The starting design was a 122-residue nanobody set against DNA polymerase subunit beta from Cyanophyceae, with its CDR2 loop lying against the target's strands.

Target sequence: MLSQPSYESPKSLVISIPEIYQRLNTTAEEIANFCTKWHIAELALFGSVLRDDFRVAGENPSDIDFLFSYLPETNMSLLRRAAMKIELEHLVQRRVDLVLAIEVLESRNPIRRQHILESTKVIYVQG

Starting nanobody: EVQVVESGGGLVQPGGSLRLSCAASGFTFSDIIVELGWYRQAPGNQHERVAIIYRLGGTYYPDSVKGRFTISRDNAKNTGYLQMNSLKSEDTAVYYCATILRDEDGKVTRYWGQGTQVTVSS

Predicted structure:
């Protein structure tokens, strides 16, 4: 039975790195190659892919939510961003939501910013 | 005008610790720190990247400092930190902070500090 004043969802379990890559249907190497190609400085996951309510199959399988930043001097058109999203969908064999981190930070909704930042897992950084 | 200022350098014995700070100032309320990095250069050596923290909190360290150095930032204060533990004589260098800002027009500019000396000697 959930308690209102001290509620913390029992579904907010820490997902292991190997389990994450099972859900992504890909490897860290392939993710790194993708990020290098598209000049990504940082790639993170958020949303249900990090939780046990992630729907693998069925009538309404879950999207994979990605949050990313470009390398600082990258200038990428909206058309190229759409191509990047499509390539990522082919890589992970699932629909993705691909969110640019700066757009979240420029959002005037501080609750949304806080939720995203508190509930992310970085899987790639440029070295 | 935007300024980046390092502090916290000094003389320390091997095995000791130092904490460097990187404060960015002079930008508008709309400016956003995109990336913060620490670099070092010892006399006669090339520049070496020692730590980077990205917007989402991801960090990068080269093998030479991994496990000993920790980068962090306080976005509310526009300040970055480098905690340096288990210092070795090979860590002796001038340490530079570099901060990348994005302004309200989307322009990205990199700013460097003047450097702070770290000396590790017995």
């Amino acid at each position: 039975m959930l308690s209102q004043p001290s509620y913390e969802s029992p579904k907010s379990l820490v997902i292991s790195i190997p389990e994450i890559y099972q859900r992504l249907n890909t490897t860290a190497e392939e993710i790194a190659n993708f990020c290098t190609k598209w000049h990504i400085a940082e790639l993170a996951l958020f949303g249900s892919v990090l939780r046990d309510d992630f729907r693998v199959a069925g009538e309404n399988p879950s999207d994979i939510d990605f949050l990313f930043s470009y390398l600082p001097e990258t200038n990428m058109s909206l058309l190229r961003r759409a191509a990047m999203k499509i390539e990522l969908e082919h890589l992970v064999q699932r629909r993705v939501d691909l969110v640019l981190a700066i757009e979240v930070l420029e959002s005037r909704n501080p609750i949304r910013r806080q939720h995203i930042l508190e509930s992310t897992k970085v899987i790639y950084v440029q070295g | 005008e935007v300024q980046v200022v390092e502090s916290g350098g000094g003389l320390v014995q091997p095995g000791g610790s130092l904490r460097l700070s990187c404060a960015a100032s002079g930008f508008t309320f709309s400016d956003i720190i995109v990336e913060l990095g620490w670099y070092r250069q010892a006399p006669g050596n090339q520049h070496e990247r020692v730590a980077i923290i990205y917007r989402l909190g991801g960090t990068y360290y080269p093998d030479s400092v991994k496990g000993r150095f920790t980068i962090s930032r306080d976005n509310a204060k526009n300040t970055g930190y480098l905690q340096m533990n288990s210092l070795k004589s090979e860590d002796t260098a001038v340490y530079y902070c570099a901060t990348i800002l994005r302004d309200e027009d989307g322009k990205v500019t990199r700013y460097w500090g003047q450097g702070t000396q770290v000396t590790v000697s017995s």

Residues are numbered sequentially along each chain, not by an antibody scheme. The backbone of binder residues 55 to 58 hydrogen-bonded to target Glu42, while binder Tyr54 and Tyr60 lay along the end of the target chain. CDR1 touched a target helix at Ile102, and CDR3 reached both that helix and a loop at Pro72. All structures and binding outcomes described here came from computational prediction rather than measurement.

The first mutant, V108D, replaced a CDR3 valine that rested on target Pro72. It was predicted to bind about as well as the starting design, which remained the baseline, the best design so far. The aspartate hydrogen-bonded to the backbone of target Glu73 but left Pro72, apparently an even trade.

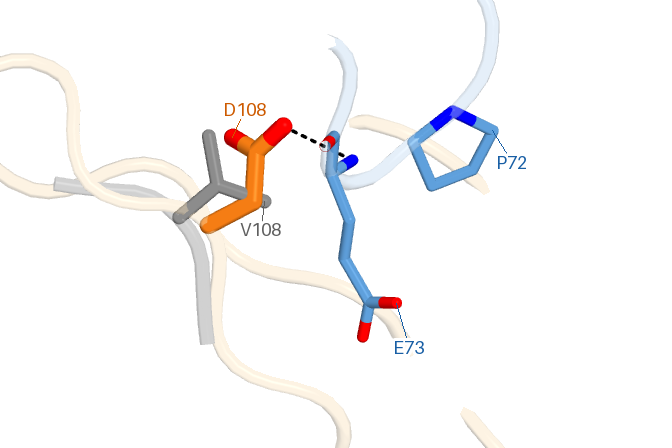
V108D beside target Pro72 and Glu73, with the old side chain in gray, the new one in orange and target residues in blue. Each close-up shows one of several predicted models, with close polar atoms joined by dashes; the text follows the consensus of the predictions, so the two can differ.

The next mutant paired V108D with Y60H, changing both the valine on target Pro72 and a CDR2 tyrosine on target Gly127. Of mutant and baseline, the better predicted binder was the mutant, and both substitutions were carried forward. His60 still lay against Gly127, and Asp108 touched Pro72 as well as bonding to Glu73, though binder Arg102 left target Ile102. Since V108D alone had been neutral, the histidine probably supplied the gain, by itself or in concert with the aspartate.

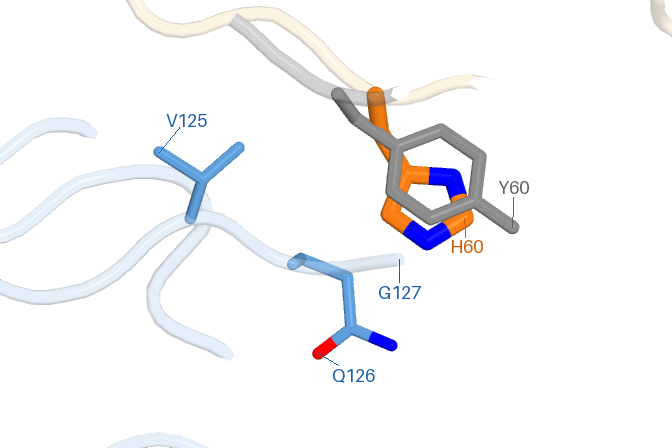
Y60H with target Val125, Gln126 and Gly127.

H60S then removed the ring that lay against target Gly127, and predicted affinity fell. Serine formed a hydrogen bond to the Gly127 backbone instead, which seemingly could not repay the lost packing.

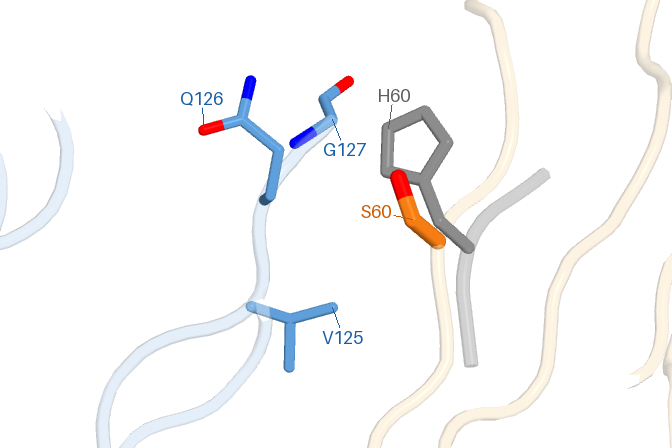
H60S with target Val125, Gln126 and Gly127.

L56R altered a CDR2 leucine that nestled among target Glu42, Leu67 and Ala101 and bonded to Glu42 through its backbone. The computed effect on binding was severely detrimental. The mutant could not be placed on the target with confidence, plausibly because a long, charged side chain did not suit this largely nonpolar hollow.

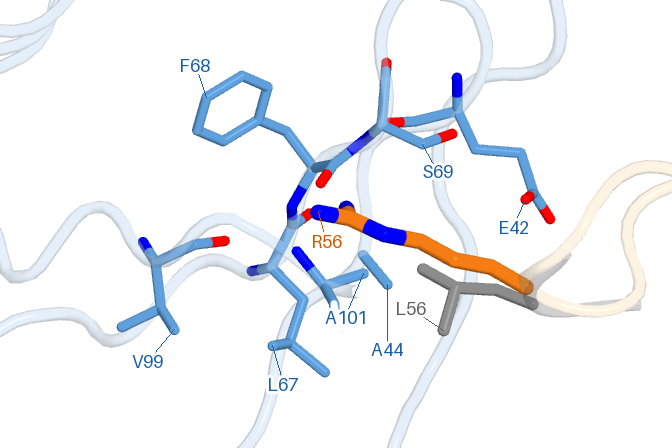
L56R laid onto the baseline pose, with target Glu42, Leu67, Ala101 and their neighbors.

Binder Tyr54, also in CDR2, covered target Ala41, Glu42 and Val125 and hydrogen-bonded to the backbone of Gln126. For Y54I, predicted binding was far lower. No reliable complex emerged. Isoleucine is hydrophobic but has neither a flat ring nor a hydroxyl, so nonpolar character alone appeared insufficient here.

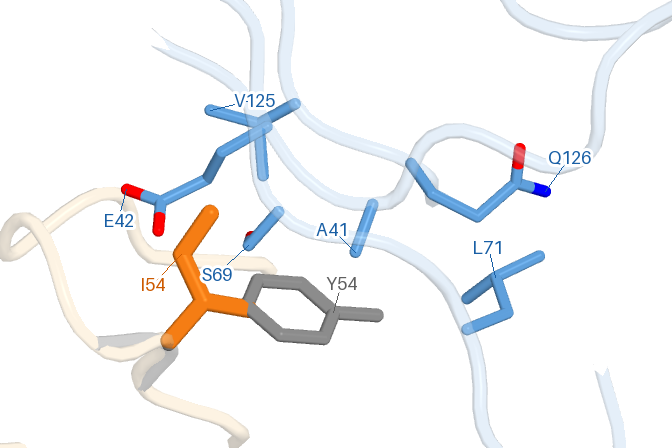
Y54I laid onto the baseline pose, near target Ala41, Glu42, Val125 and Gln126.

Y54S and L56E together replaced the tyrosine on target Val125 and the leucine on target Leu67. When they were introduced into the baseline, modelled binding declined steeply, and the binder's position became uncertain. Serine gave up the ring, and glutamate would have put a negative charge beside target Glu42, but the two effects could not be separated.

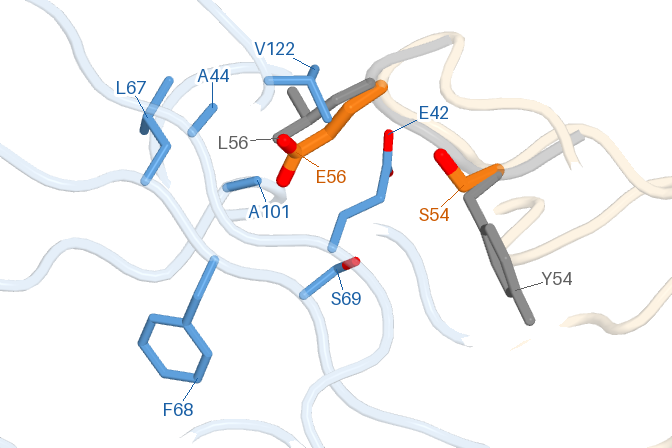
The L56E, Y54S mutant laid onto the baseline pose, near target Glu42, Leu67 and Ala101.

R102D reversed the charge of a CDR3 arginine that by now leaned on target Tyr70 and hydrogen-bonded to its backbone. This mutant was predicted to be a weaker binder than the baseline. Asp102 made no lasting contact, probably because it was too short to reach and its charge was ill suited to an acidic neighborhood.

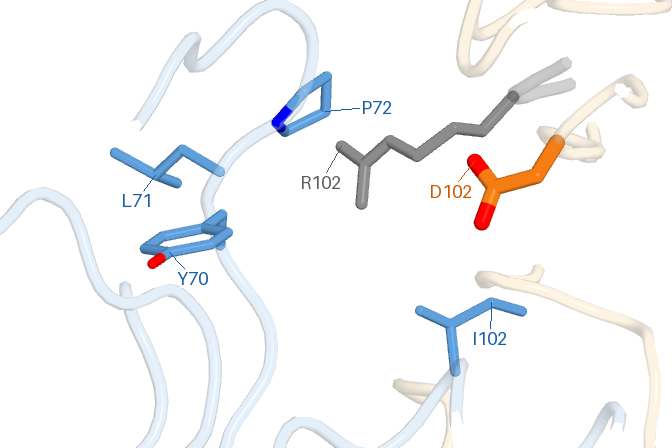
R102D with target Tyr70, Leu71, Pro72 and Ile102.

R55L changed a CDR2 arginine that touched target Leu105 and bonded through its backbone to target Glu42. Between mutant and baseline, the prediction favored the mutant, which became the new baseline. Leu55 kept the backbone bond and fitted against Ala101, Ile102 and Leu105, a nonpolar face of the target helix that likely suited leucine better than a charged group. The binder also shifted, bringing its Ile32 onto target Leu105 and lifting its Asp108 off target Pro72.

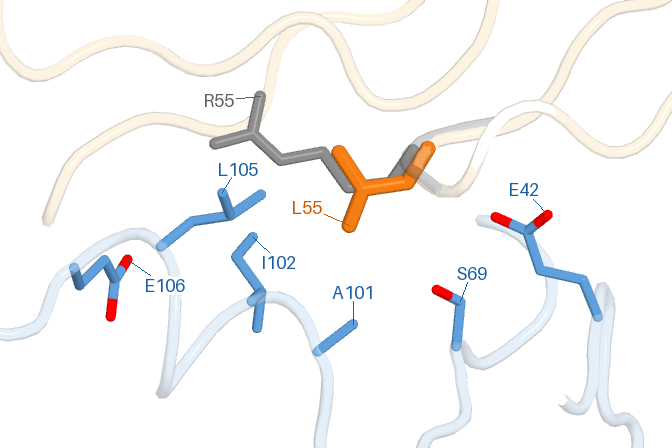
R55L near target Glu42, Ala101, Ile102 and Leu105.

Through G58Q, the binder acquired a side chain at a CDR2 position whose backbone bonded to target Glu42, and its expected affinity fell sharply. No dependable binding mode was found. Glycine can adopt backbone angles unfavorable to other residues, and the turn may have needed that freedom or simply lacked room for glutamine.

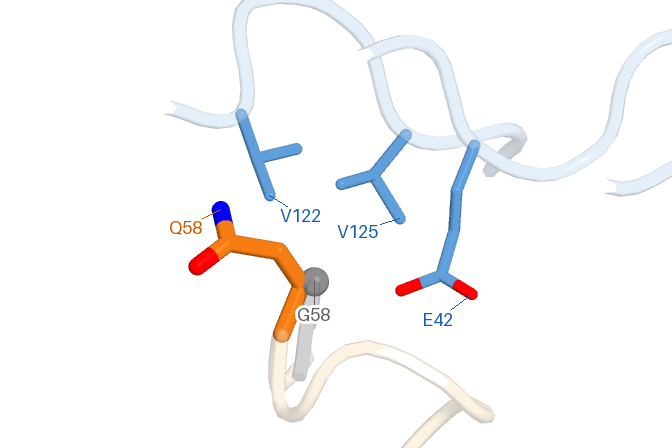
G58Q with target Glu42, Val122 and Val125.

L56H returned to the leucine seated among target Glu42, Leu67 and Ala101. Its effect on predicted binding was strongly unfavorable, and the complex could not be modelled confidently. A rigid, polar ring seemed no better a match for the hollow than arginine had been.

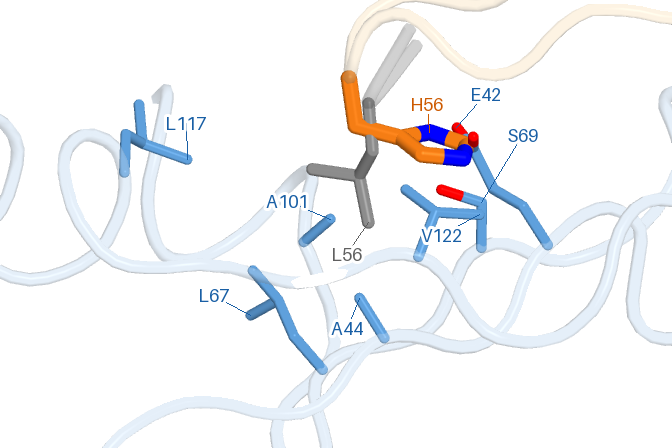
L56H laid onto the baseline pose, near target Glu42, Leu67, Ala101 and Leu117.

Binder Val34, in CDR1, had no persistent contact with the target. For V34I, computed binding was higher, and the substitution joined the baseline. Larger by one methylene group, isoleucine reached target Ile102, perhaps extending the nonpolar contact with the helix. Meanwhile target Glu106 gained a salt bridge with binder Arg102 and lost a contact with binder Ile32.

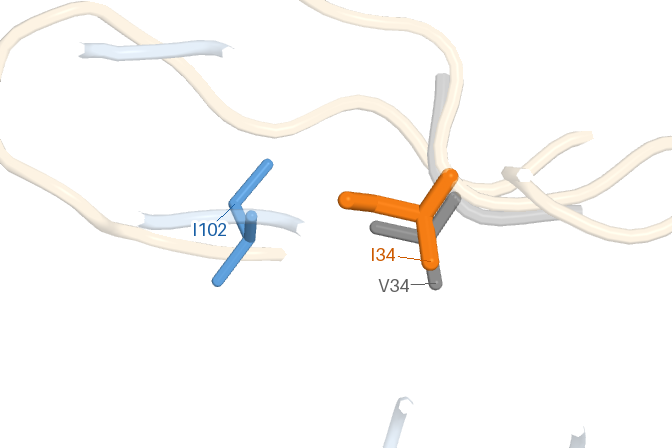
V34I with target Ile102.

L55R and H60Y restored two starting residues, replacing the leucine on the target helix and the histidine on target Gly127. With both introduced, predicted binding declined greatly, and no trustworthy pose remained. The direction agreed with the earlier results at these positions, although neither reversal could be blamed alone, and the contacts did not explain so large a loss.

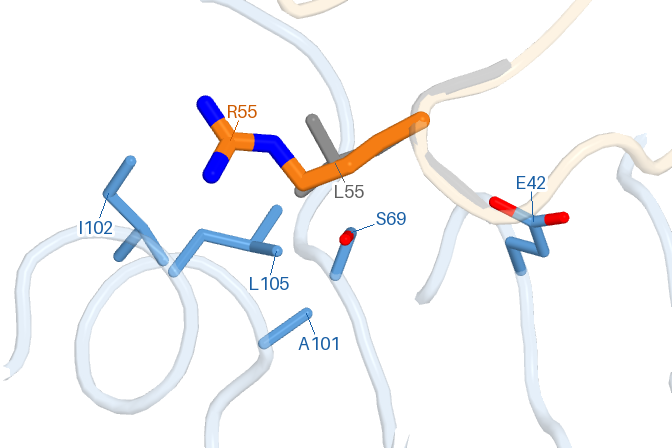
L55R near target Glu42, Ala101, Ile102 and Leu105.

H60T exchanged the histidine on target Gly127 for a small, branched alcohol. The mutant was a weaker predicted binder than the baseline. Like serine, threonine traded packing for a hydrogen bond to the Gly127 backbone, again suggesting that a compact ring served better. Elsewhere, binder Asp108 gained a bond to the backbone of target Glu73, while binder Ile34 and Arg102 parted from target Ile102 and Glu106, respectively.

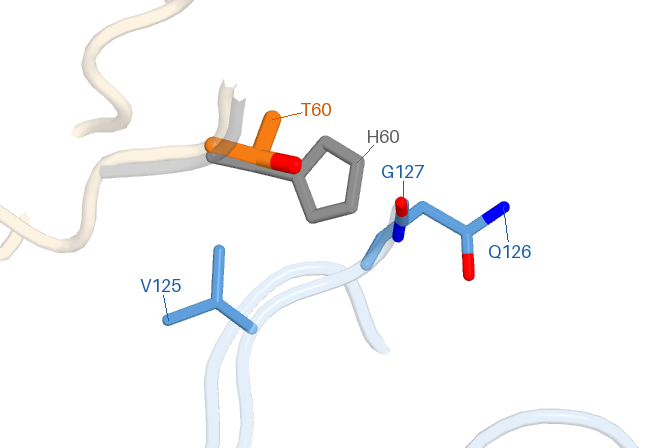
H60T with target Val125, Gln126 and Gly127.

L56N put an amide in place of the leucine that contacted target Glu42, Leu67 and Ala101. Of the two designs, the baseline was by far the better predicted binder, and the mutant found no well-defined seat. Because asparagine is branched much like leucine, the result pointed to polarity, and not merely excess bulk, as the difficulty at this position.

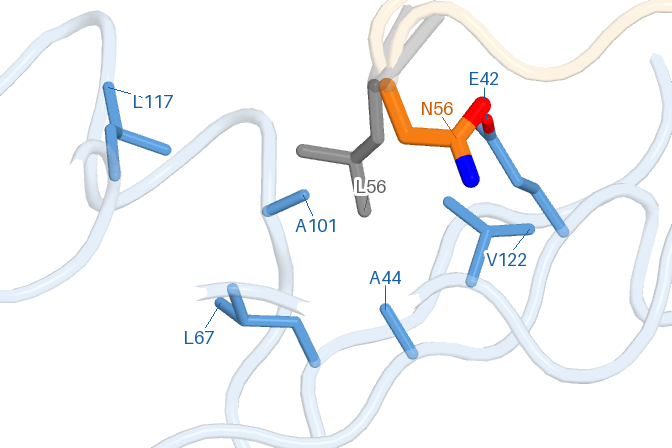
L56N laid onto the baseline pose, near target Glu42, Ala44, Leu67 and Ala101.

T28P modified CDR1 at a threonine that made no regular contact with the target. Predicted affinity rose, and the proline was kept. It did not engage the target either, but binder Arg102 returned to target Tyr70 at the expense of its salt bridge, binder Asp108 regained target Pro72, and binder Ile34 left target Ile102. Proline restricts the backbone and may have steadied the loop, though no direct contact accounted for the gain.

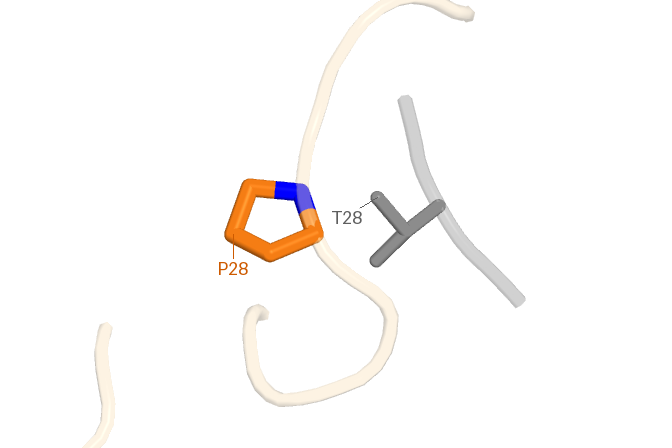
T28P, with no target residue close enough to be drawn.

D105R reversed the charge of a CDR3 aspartate that had no stable partner on the target. The predicted effect on binding was essentially neutral, and the baseline was retained. The arginine found no partner either, which probably explained why its charge mattered little.

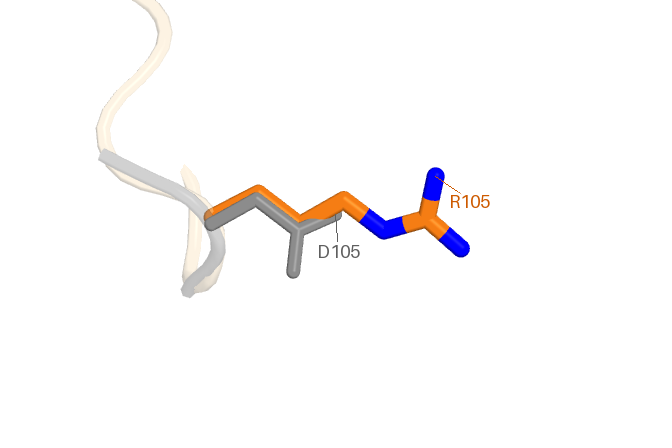
D105R, with no target residue near enough to show.

Binder Leu36, in CDR1, likewise lacked a sustained target contact. For L36M, modelled binding held about steady, and the substitution was not adopted. Methionine also stayed out of the interface, and the exchange of one nonpolar side chain for another appeared to be tolerated.

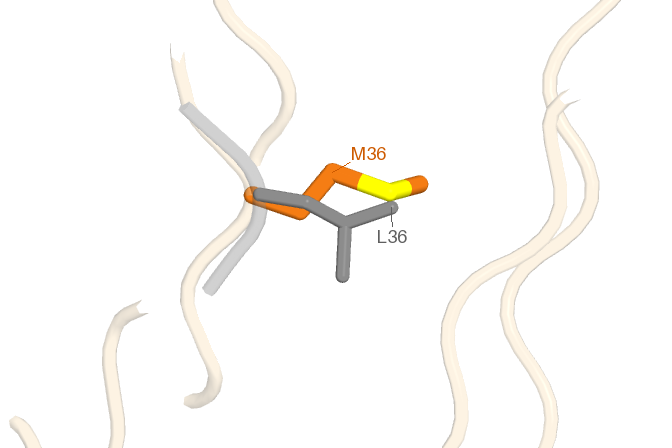
L36M, with no target residue close enough to appear.

The best design overall thus carried T28P, V34I, R55L, Y60H and V108D. It was predicted to bind far better than the starting design, and its interface was modelled with confidence.

Final nanobody: EVQVVESGGGLVQPGGSLRLSCAASGFPFSDIIIELGWYRQAPGNQHERVAIIYLLGGTHYPDSVKGRFTISRDNAKNTGYLQMNSLKSEDTAVYYCATILRDEDGKDTRYWGQGTQVTVSS

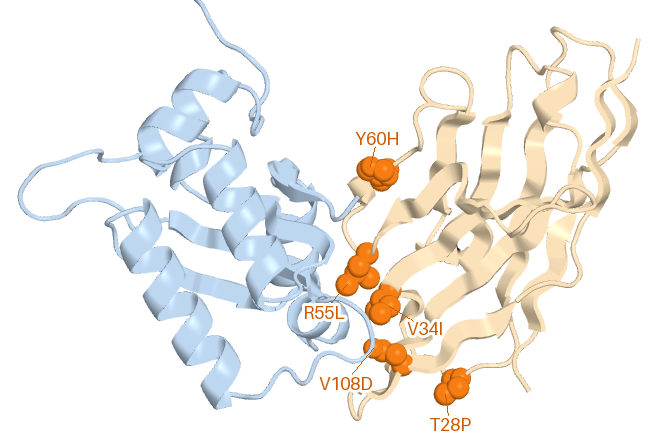
The whole final complex, with the target in pale blue, the binder in pale orange and the side chains that differ from the start as orange spheres.

Above all, the predictions favored a CDR2 backbone hydrogen-bonded around target Glu42, with glycine at binder position 58. Around that anchor they favored tyrosine at 54 to cover target Val125 and bond to Gln126, leucine at 56 to fill the hollow by target Leu67 and Ala101, leucine at 55 to meet the nonpolar helix face, and the compact histidine ring at 60 against target Gly127. In CDR3, a long, positive arginine at 102 was preferred to aspartate, while Ile100 and Asp108 rested on target Pro72. In CDR1, Ile34 and Pro28 helped, possibly indirectly, since neither held a target contact in the final complex. The changes to avoid, by these predictions, were polar or charged residues at 56, loss of the ring at 54, a bulky side chain at 58, and small hydroxyl residues at 60 that exchanged packing for a hydrogen bond.